# Substitutions in an antibody Fv against an Mrr-like domain protein

The target was the restriction system protein Mrr-like N-terminal domain-containing protein from Mesorhizobium.

Target sequence: MRTLEYDLIMPALKILADSEHPETGMTTAELAKKLREQIKPTAEDREPLQGRKDDRLSQVIRNLVSHRTLERRGLATYYKNPLTGRGHYRLTAMGNRTLSEARNDR

Starting Fv, numbered sequentially along each chain: VH: QVQLVQSGAEVKKPGASVKVSCKAFGYTFTEYFIHWVRQAPGQGLEWVGWIDTAVGRTKYAQKFQGRVTMTRDTSISTAYMELSRLRSDDTAVYYCARILSPKVPVGFAVWGQGTMVTVSS VL: DIQMTQSPSSVSASVGDRVTIACRASQDISNKLNWYQQRPGKAPQLLIYAANNLHSGVPSRFSGSGSGTDFTLTINSLQPEDFATYYCQQSKSGPLTFGGGTKLEIK

Folding the sequences together gives this model.
Amino acid sequence: MRTLEYDLIMPALKILADSEHPETGMTTAELAKKLREQIKPTAEDREPLQGRKDDRLSQVIRNLVSHRTLERRGLATYYKNPLTGRGHYRLTAMGNRTLSEARNDR
Amino acid sequence: QVQLVQSGAEVKKPGASVKVSCKAFGYTFTEYFIHWVRQAPGQGLEWVGWIDTAVGRTKYAQKFQGRVTMTRDTSISTAYMELSRLRSDDTAVYYCARILSPKVPVGFAVWGQGTMVTVSS
Amino acid sequence: DIQMTQSPSSVSASVGDRVTIACRASQDISNKLNWYQQRPGKAPQLLIYAANNLHSGVPSRFSGSGSGTDFTLTINSLQPEDFATYYCQQSKSGPLTFGGGTKLEIK
Repeated sequence: MRTLEYDLIMPALKILADSEHPETGMTTAELAKKLREQIKPTAEDREPLQGRKDDRLSQVIRNLVSHRTLERRGLATYYKNPLTGRGHYRLTAMGNRTLSEARNDR
Repeated sequence: QVQLVQSGAEVKKPGASVKVSCKAFGYTFTEYFIHWVRQAPGQGLEWVGWIDTAVGRTKYAQKFQGRVTMTRDTSISTAYMELSRLRSDDTAVYYCARILSPKVPVGFAVWGQGTMVTVSS
Repeated sequence: DIQMTQSPSSVSASVGDRVTIACRASQDISNKLNWYQQRPGKAPQLLIYAANNLHSGVPSRFSGSGSGTDFTLTINSLQPEDFATYYCQQSKSGPLTFGGGTKLEIK
């Protein structure tokens, strides 16, 4: 069983909500790093990618960012910092409510 | 145009509570956090905490945890800071402040005029 | 928590002088350092952000430099209105912390 991009949405929201800088967001690189640190990979997640040094899980994490999945769903705002050129995600009010409601339902 | 206007000075006894307000003008209130910073007479600046004005989530400096409560009312674009169990060393000017832009992590570009809170027996 | 150390705590200078104020962080804060000017009885005002960017309306005699742990505010050709206290502040990580301040006295 492998991790799907959809499975990363709630962990990503939690990471953004717990950010040191929630007002200005978190870089996409730092989000990807924290997702990699927090997701317990399955055997299929660890499958190497041809021509790359990383695995299937790393590809799924990159896809979350490259597809702008959080922004398309209205859960986070993507912007580029004009001083650094780096992309950032900042949690929206909808993203916060979604995280809170999922926790309360359990 | 962009400004933060705070409530007036307060004189309190030890053990009481104080609630300071900060009303925002000239921008969309829910797009920026409100930070609170205090300054005891003749002393430096000390960060108290922030409130996410859109959702009401807060973070406090550990020193104030358990004694400070930050709230807001988005219908009147106003943030509040309440400090309980006041001590004489809580005597300070309390400022609300906002950053320049959430897209660039910059310093506090907009400050309220400050609210003097005096705690004396 | 990131400790911010300012030096000197006070300085006396004459109009026209060049003044340098130092700020040191206890750990690497990249360029995430801001400078504020506070005149007596007034709220602080943002002077410089991200180490070396002048905020709108700040005179060009003010400049900032540094990165990592060591930062400098420089005032060229000191003016009478520059009598104030200056604070550095890191915005790298919470809790946000300020330096102890440098009081500039003009003689």

All structures and binding effects described here were computed, and would need confirming by experiment.

## Heavy P102L + light N53Y

This pair was expected to help greatly, and the mutant became the incumbent. In CDR-H3, heavy P102 had rested on target R90 and made a backbone hydrogen bond to target Y79; the leucine packed against Y79 and made its backbone bond to target H88. In CDR-L2, light N53 had lacked a stable partner, whereas the tyrosine reached target L83. Heavy V55 lost contact with target A93. Both larger side chains plausibly buried more nonpolar surface, but neither was tested alone.

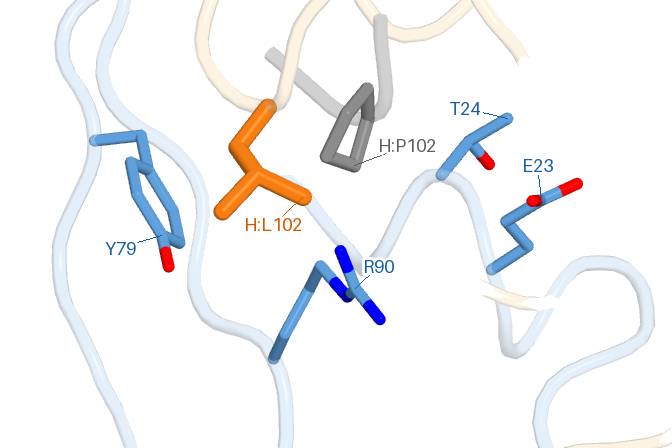
Heavy P102L, with the old side chain in gray, the new one in orange and target E23, T24, Y79 and R90 in blue. Only one of the repeated predictions is pictured each time, with dashes for its possible hydrogen bonds; the text goes by what most predictions agree on, which may be fewer bonds.

## Heavy P105T

Heavy P105T was expected to hurt severely. The CDR-H3 proline had lain against target T24. The threonine hydrogen-bonded to target N81 and H88 and touched T84, but with the Fv in a different pose. Proline restricts the backbone, so it may have maintained a loop shape worth more than the new polar contacts.

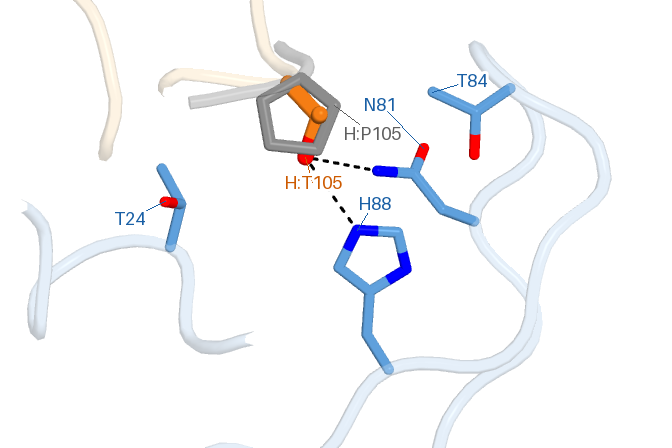
Heavy P105T near target T24, N81, T84 and H88, with the old binder superposed on the new pose.

## Heavy K103Q + heavy V104I

Little change was expected from these substitutions, and neither was kept. Heavy Q103 lay against target Y79 as the lysine had, though without the backbone hydrogen bond to target N81. Heavy I104 covered target P82 and L83 just as valine had, consistent with an exchange between similar branched hydrophobic residues.

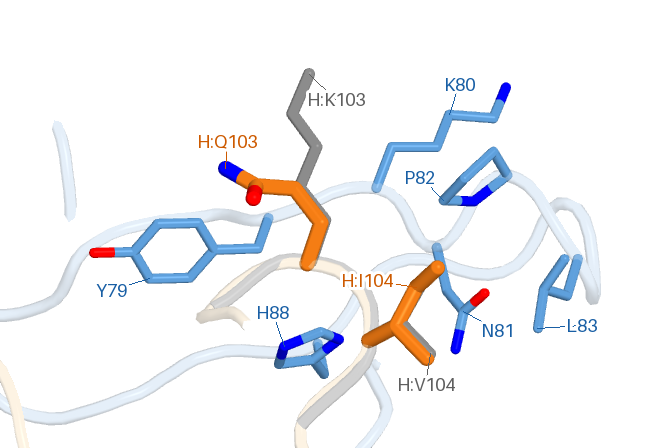
Heavy K103Q + heavy V104I beside target Y79, N81, P82 and L83.

## Heavy I99K

A lysine at heavy 99 was expected to hurt badly. The isoleucine had packed against target E23, and the mutant could not be placed reliably on the target. Although lysine might seem a natural partner for glutamate, this CDR-H3 site probably needed the shape and nonpolar bulk of isoleucine.

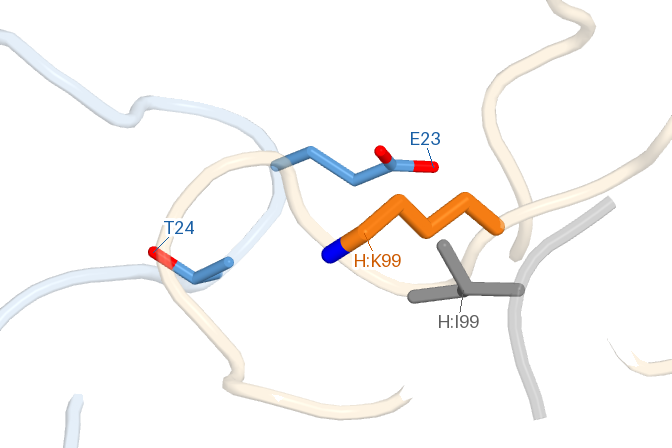
Heavy I99K near target E23 and T24, with the mutant overlaid on the earlier pose.

## Heavy R57N

This CDR-H2 substitution was expected to hurt. Heavy R57 had only grazed target N96, and the asparagine made no lasting contact. The pose shifted, however, and heavy V55 came away from target N96, suggesting that the arginine mattered indirectly to how the loop sat.

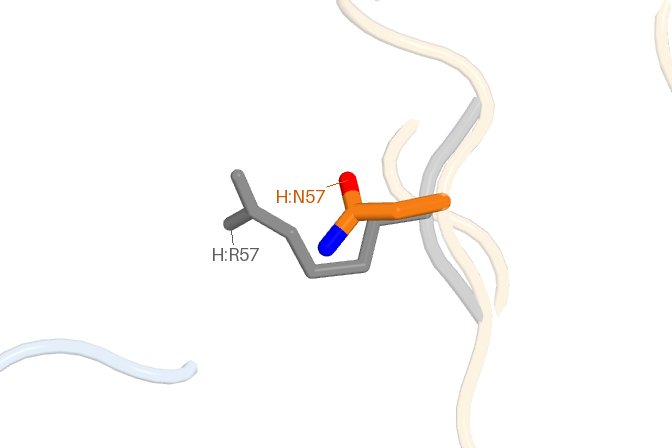
Heavy R57N, with the old binder superposed on the new pose and no target residue near enough to draw.

## Heavy V104I + heavy P105T

Together these were expected to hurt substantially. The Fv adopted another pose, in which heavy residue 104 left target P82 and L83 for H21. Heavy residue 105 gave up target T24, hydrogen-bonding to target N81 and packing against T84 and H88 instead. The resemblance to heavy P105T alone pointed to loss of the proline as the likely cause.

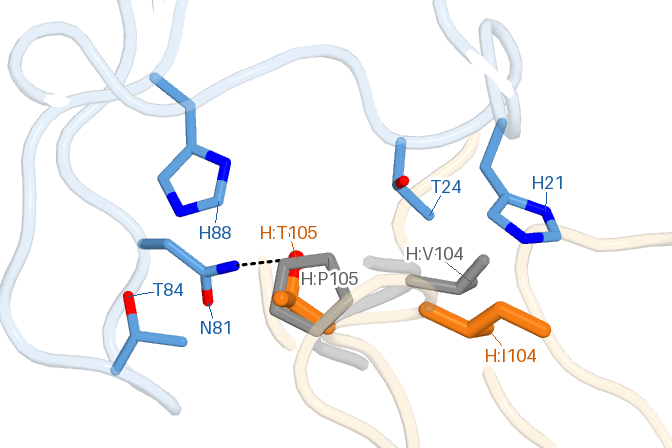
Heavy V104I + heavy P105T among target H21, T24, N81, T84 and H88, with the old binder overlaid on the new pose.

## Heavy D52N + heavy V104I

This combination was expected to help, and both substitutions entered the incumbent. Heavy D52 had made no consistent contact, whereas the asparagine hydrogen-bonded to target N96. Heavy I104 retained the packing against target P82 and L83. Elsewhere in CDR-H2, heavy A54 met target A93 and heavy V55 met target R97, while heavy R57 came near the similarly charged target R103. An amide can donate hydrogen bonds where a carboxylate cannot, which may have settled the loop against the target helix, although heavy D52N was not tested alone.

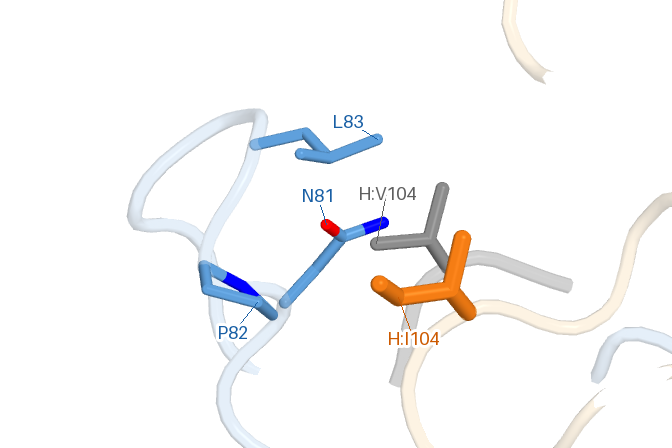
Heavy V104I beside target N81, P82 and L83.

## Heavy K103Q

On its own, heavy K103Q was expected to be neutral, and the incumbent kept its lysine. Both residues packed against target Y79, so the contact probably relied on the methylene groups they share more than on charge.

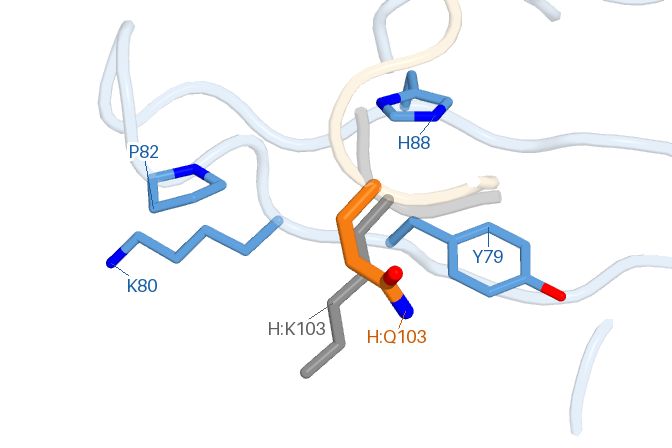
Heavy K103Q with target Y79, K80, P82 and H88.

## Heavy G107A

Adding a methyl group at heavy 107 was expected to help, and this mutant replaced the incumbent. Neither glycine nor alanine steadily touched the target, but other contacts changed. Heavy L102 gained packing against target E23 and a backbone hydrogen bond to target Y79, losing its packing against Y79 and its bond to target H88. Light S91 gained a backbone hydrogen bond to target H21, and heavy P105 left target T24. Alanine is less flexible than glycine and may have favored a better-fitting CDR-H3 conformation.

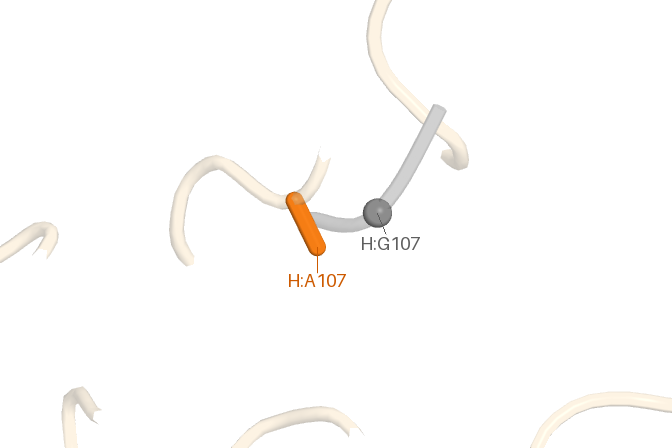
Heavy G107A, with no target residue close enough to be shown.

## Heavy I99P

Proline at this position was expected to hurt greatly. Heavy I99 had rested against target E23, and without it no dependable binding pose emerged. Proline has less reach and no backbone amide hydrogen, so it could have disturbed both that packing and the base of CDR-H3.

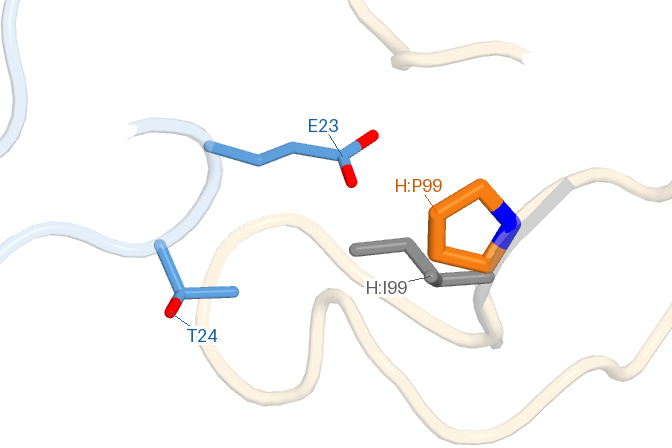
Heavy I99P near target E23 and T24, with the mutant superposed on the earlier pose.

## Heavy F33H + heavy V106L

These substitutions were expected to hurt. In CDR-H1, heavy H33 preserved the phenylalanine's packing and backbone hydrogen bond with target E23, but no longer covered target P22. Heavy L106 packed against target H21, which valine had only brushed, while heavy I104 lost target P82 and L83. Either the smaller, more polar ring or a displaced CDR-H3 could have accounted for the cost.

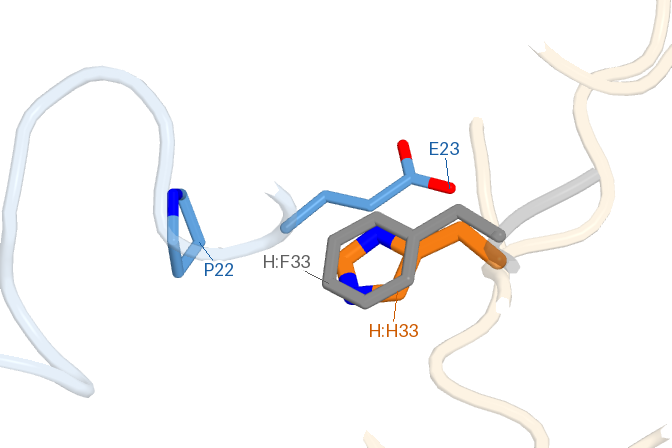
Heavy F33H beside target P22 and E23.

## Heavy R57N + light S91Q

The expected effect of this pair was to hurt binding. Heavy N57 removed the positive charge near target R103 but formed no stable contact, and light Q91 merely kept the serine's backbone hydrogen bond to target H21. Packing was lost between heavy V55 and target R97, heavy L102 and target E23, and heavy I104 and target L83. That loosening apparently outweighed any relief of repulsion.

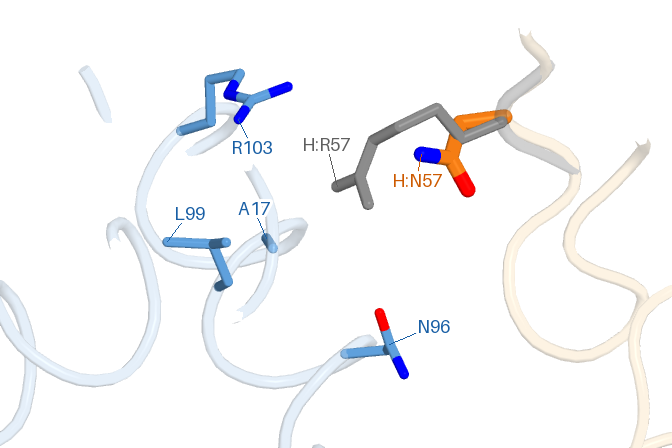
Heavy R57N with target A17, N96, L99 and R103.

## Heavy I99H + heavy L102Q

This double substitution was expected to hurt severely. Heavy I99 and L102 had both packed against target E23, with the leucine also contacting target R90 and Y79. The mutant had no trustworthy pose from which to read new contacts. The result fitted the earlier sensitivity of heavy 99, though the polar glutamine may also have contributed.

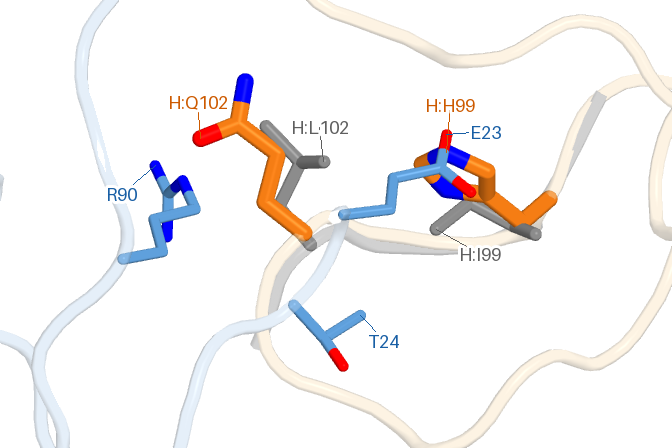
Heavy I99H + heavy L102Q near target E23, T24 and R90, with the mutant overlaid on the earlier pose.

## Heavy S101L + heavy L102E

Changing these neighbors was expected to hurt a great deal. Heavy S101 had scarcely reached target T24, and the leucine replacing it packed against target R90. Heavy E102, however, lost the packing against target E23 and R90 and the backbone bond to target Y79. Heavy E31 gained hydrogen bonds to target R90 and A93, while light Y49 lost target L83. Repulsion from target E23 may have pushed the new glutamate away.

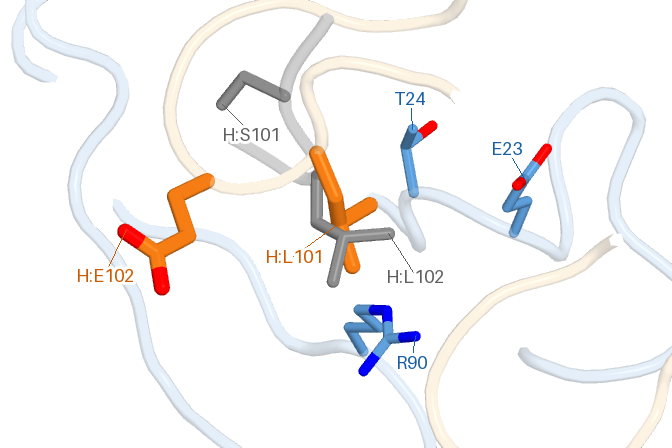
Heavy S101L + heavy L102E with target E23, T24 and R90.

## Heavy L102S

Serine at heavy 102 was expected to hurt. It kept the backbone bond to target Y79 and the packing against target R90, and added a hydrogen bond to R90, but it lost target E23. The polar contact seemed a poor exchange for leucine's larger hydrophobic surface.

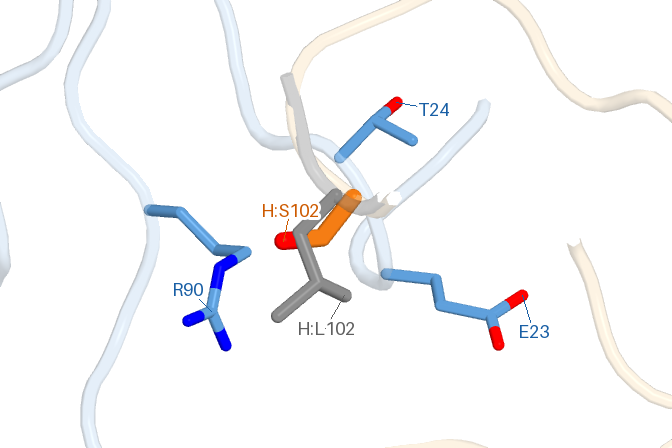
Heavy L102S beside target E23, T24 and R90.

## Heavy R57Y + light Y53W

These aromatic substitutions were expected to hurt, and the incumbent stood. Heavy Y57 replaced the like-charge approach to target R103 with packing and a hydrogen bond at target S100. Light W53 lay against target L83, as the tyrosine had. The contacts did not explain the result.

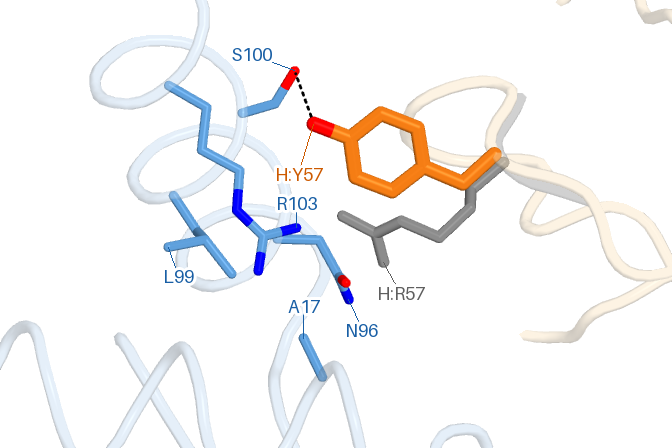
Heavy R57Y with target A17, N96, L99, S100 and R103.

## Heavy D52N + heavy L102 substitution P102L + heavy V104I + heavy G107A + light N53Y

The best design carried heavy D52N + P102L + V104I + G107A together with light N53Y. Relative to the starting Fv, this set was expected to help greatly, and the interface was modelled with confidence.

Final Fv: VH: QVQLVQSGAEVKKPGASVKVSCKAFGYTFTEYFIHWVRQAPGQGLEWVGWINTAVGRTKYAQKFQGRVTMTRDTSISTAYMELSRLRSDDTAVYYCARILSLKIPVAFAVWGQGTMVTVSS VL: DIQMTQSPSSVSASVGDRVTIACRASQDISNKLNWYQQRPGKAPQLLIYAANYLHSGVPSRFSGSGSGTDFTLTINSLQPEDFATYYCQQSKSGPLTFGGGTKLEIK

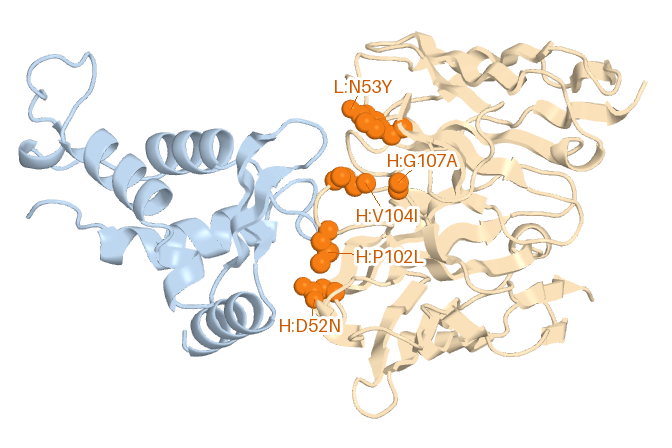
The whole final complex, with the target in pale blue, the binder in pale orange and side chains that differ from the start as orange spheres.

The predictions favored aromatic and aliphatic packing around target P22 and E23, supplied by heavy F33, W50, I99 and L102, with heavy H35 hydrogen-bonding to E23. Beside this patch, light S91, K92 and G94 made backbone hydrogen bonds with target H21 or E20. Target P82 and L83 suited a branched hydrophobic residue at heavy 104, with light Y49 and Y53 also covering L83. Along the target helix bearing A93, N96 and R97, the favored arrangement was a neutral amide at heavy 52 beside the small nonpolar heavy A54 and V55. Against target Y79, heavy 103 accepted lysine or glutamine.

The predictions also favored proline at heavy 105 and alanine at heavy 107, probably for loop shape, and every mutant lacking heavy R57 fared worse, despite that residue's eventual proximity to target R103. They argued against replacing heavy I99, putting polar or acidic residues at heavy 102, and trading nonpolar packing or loop rigidity for additional hydrogen bonds.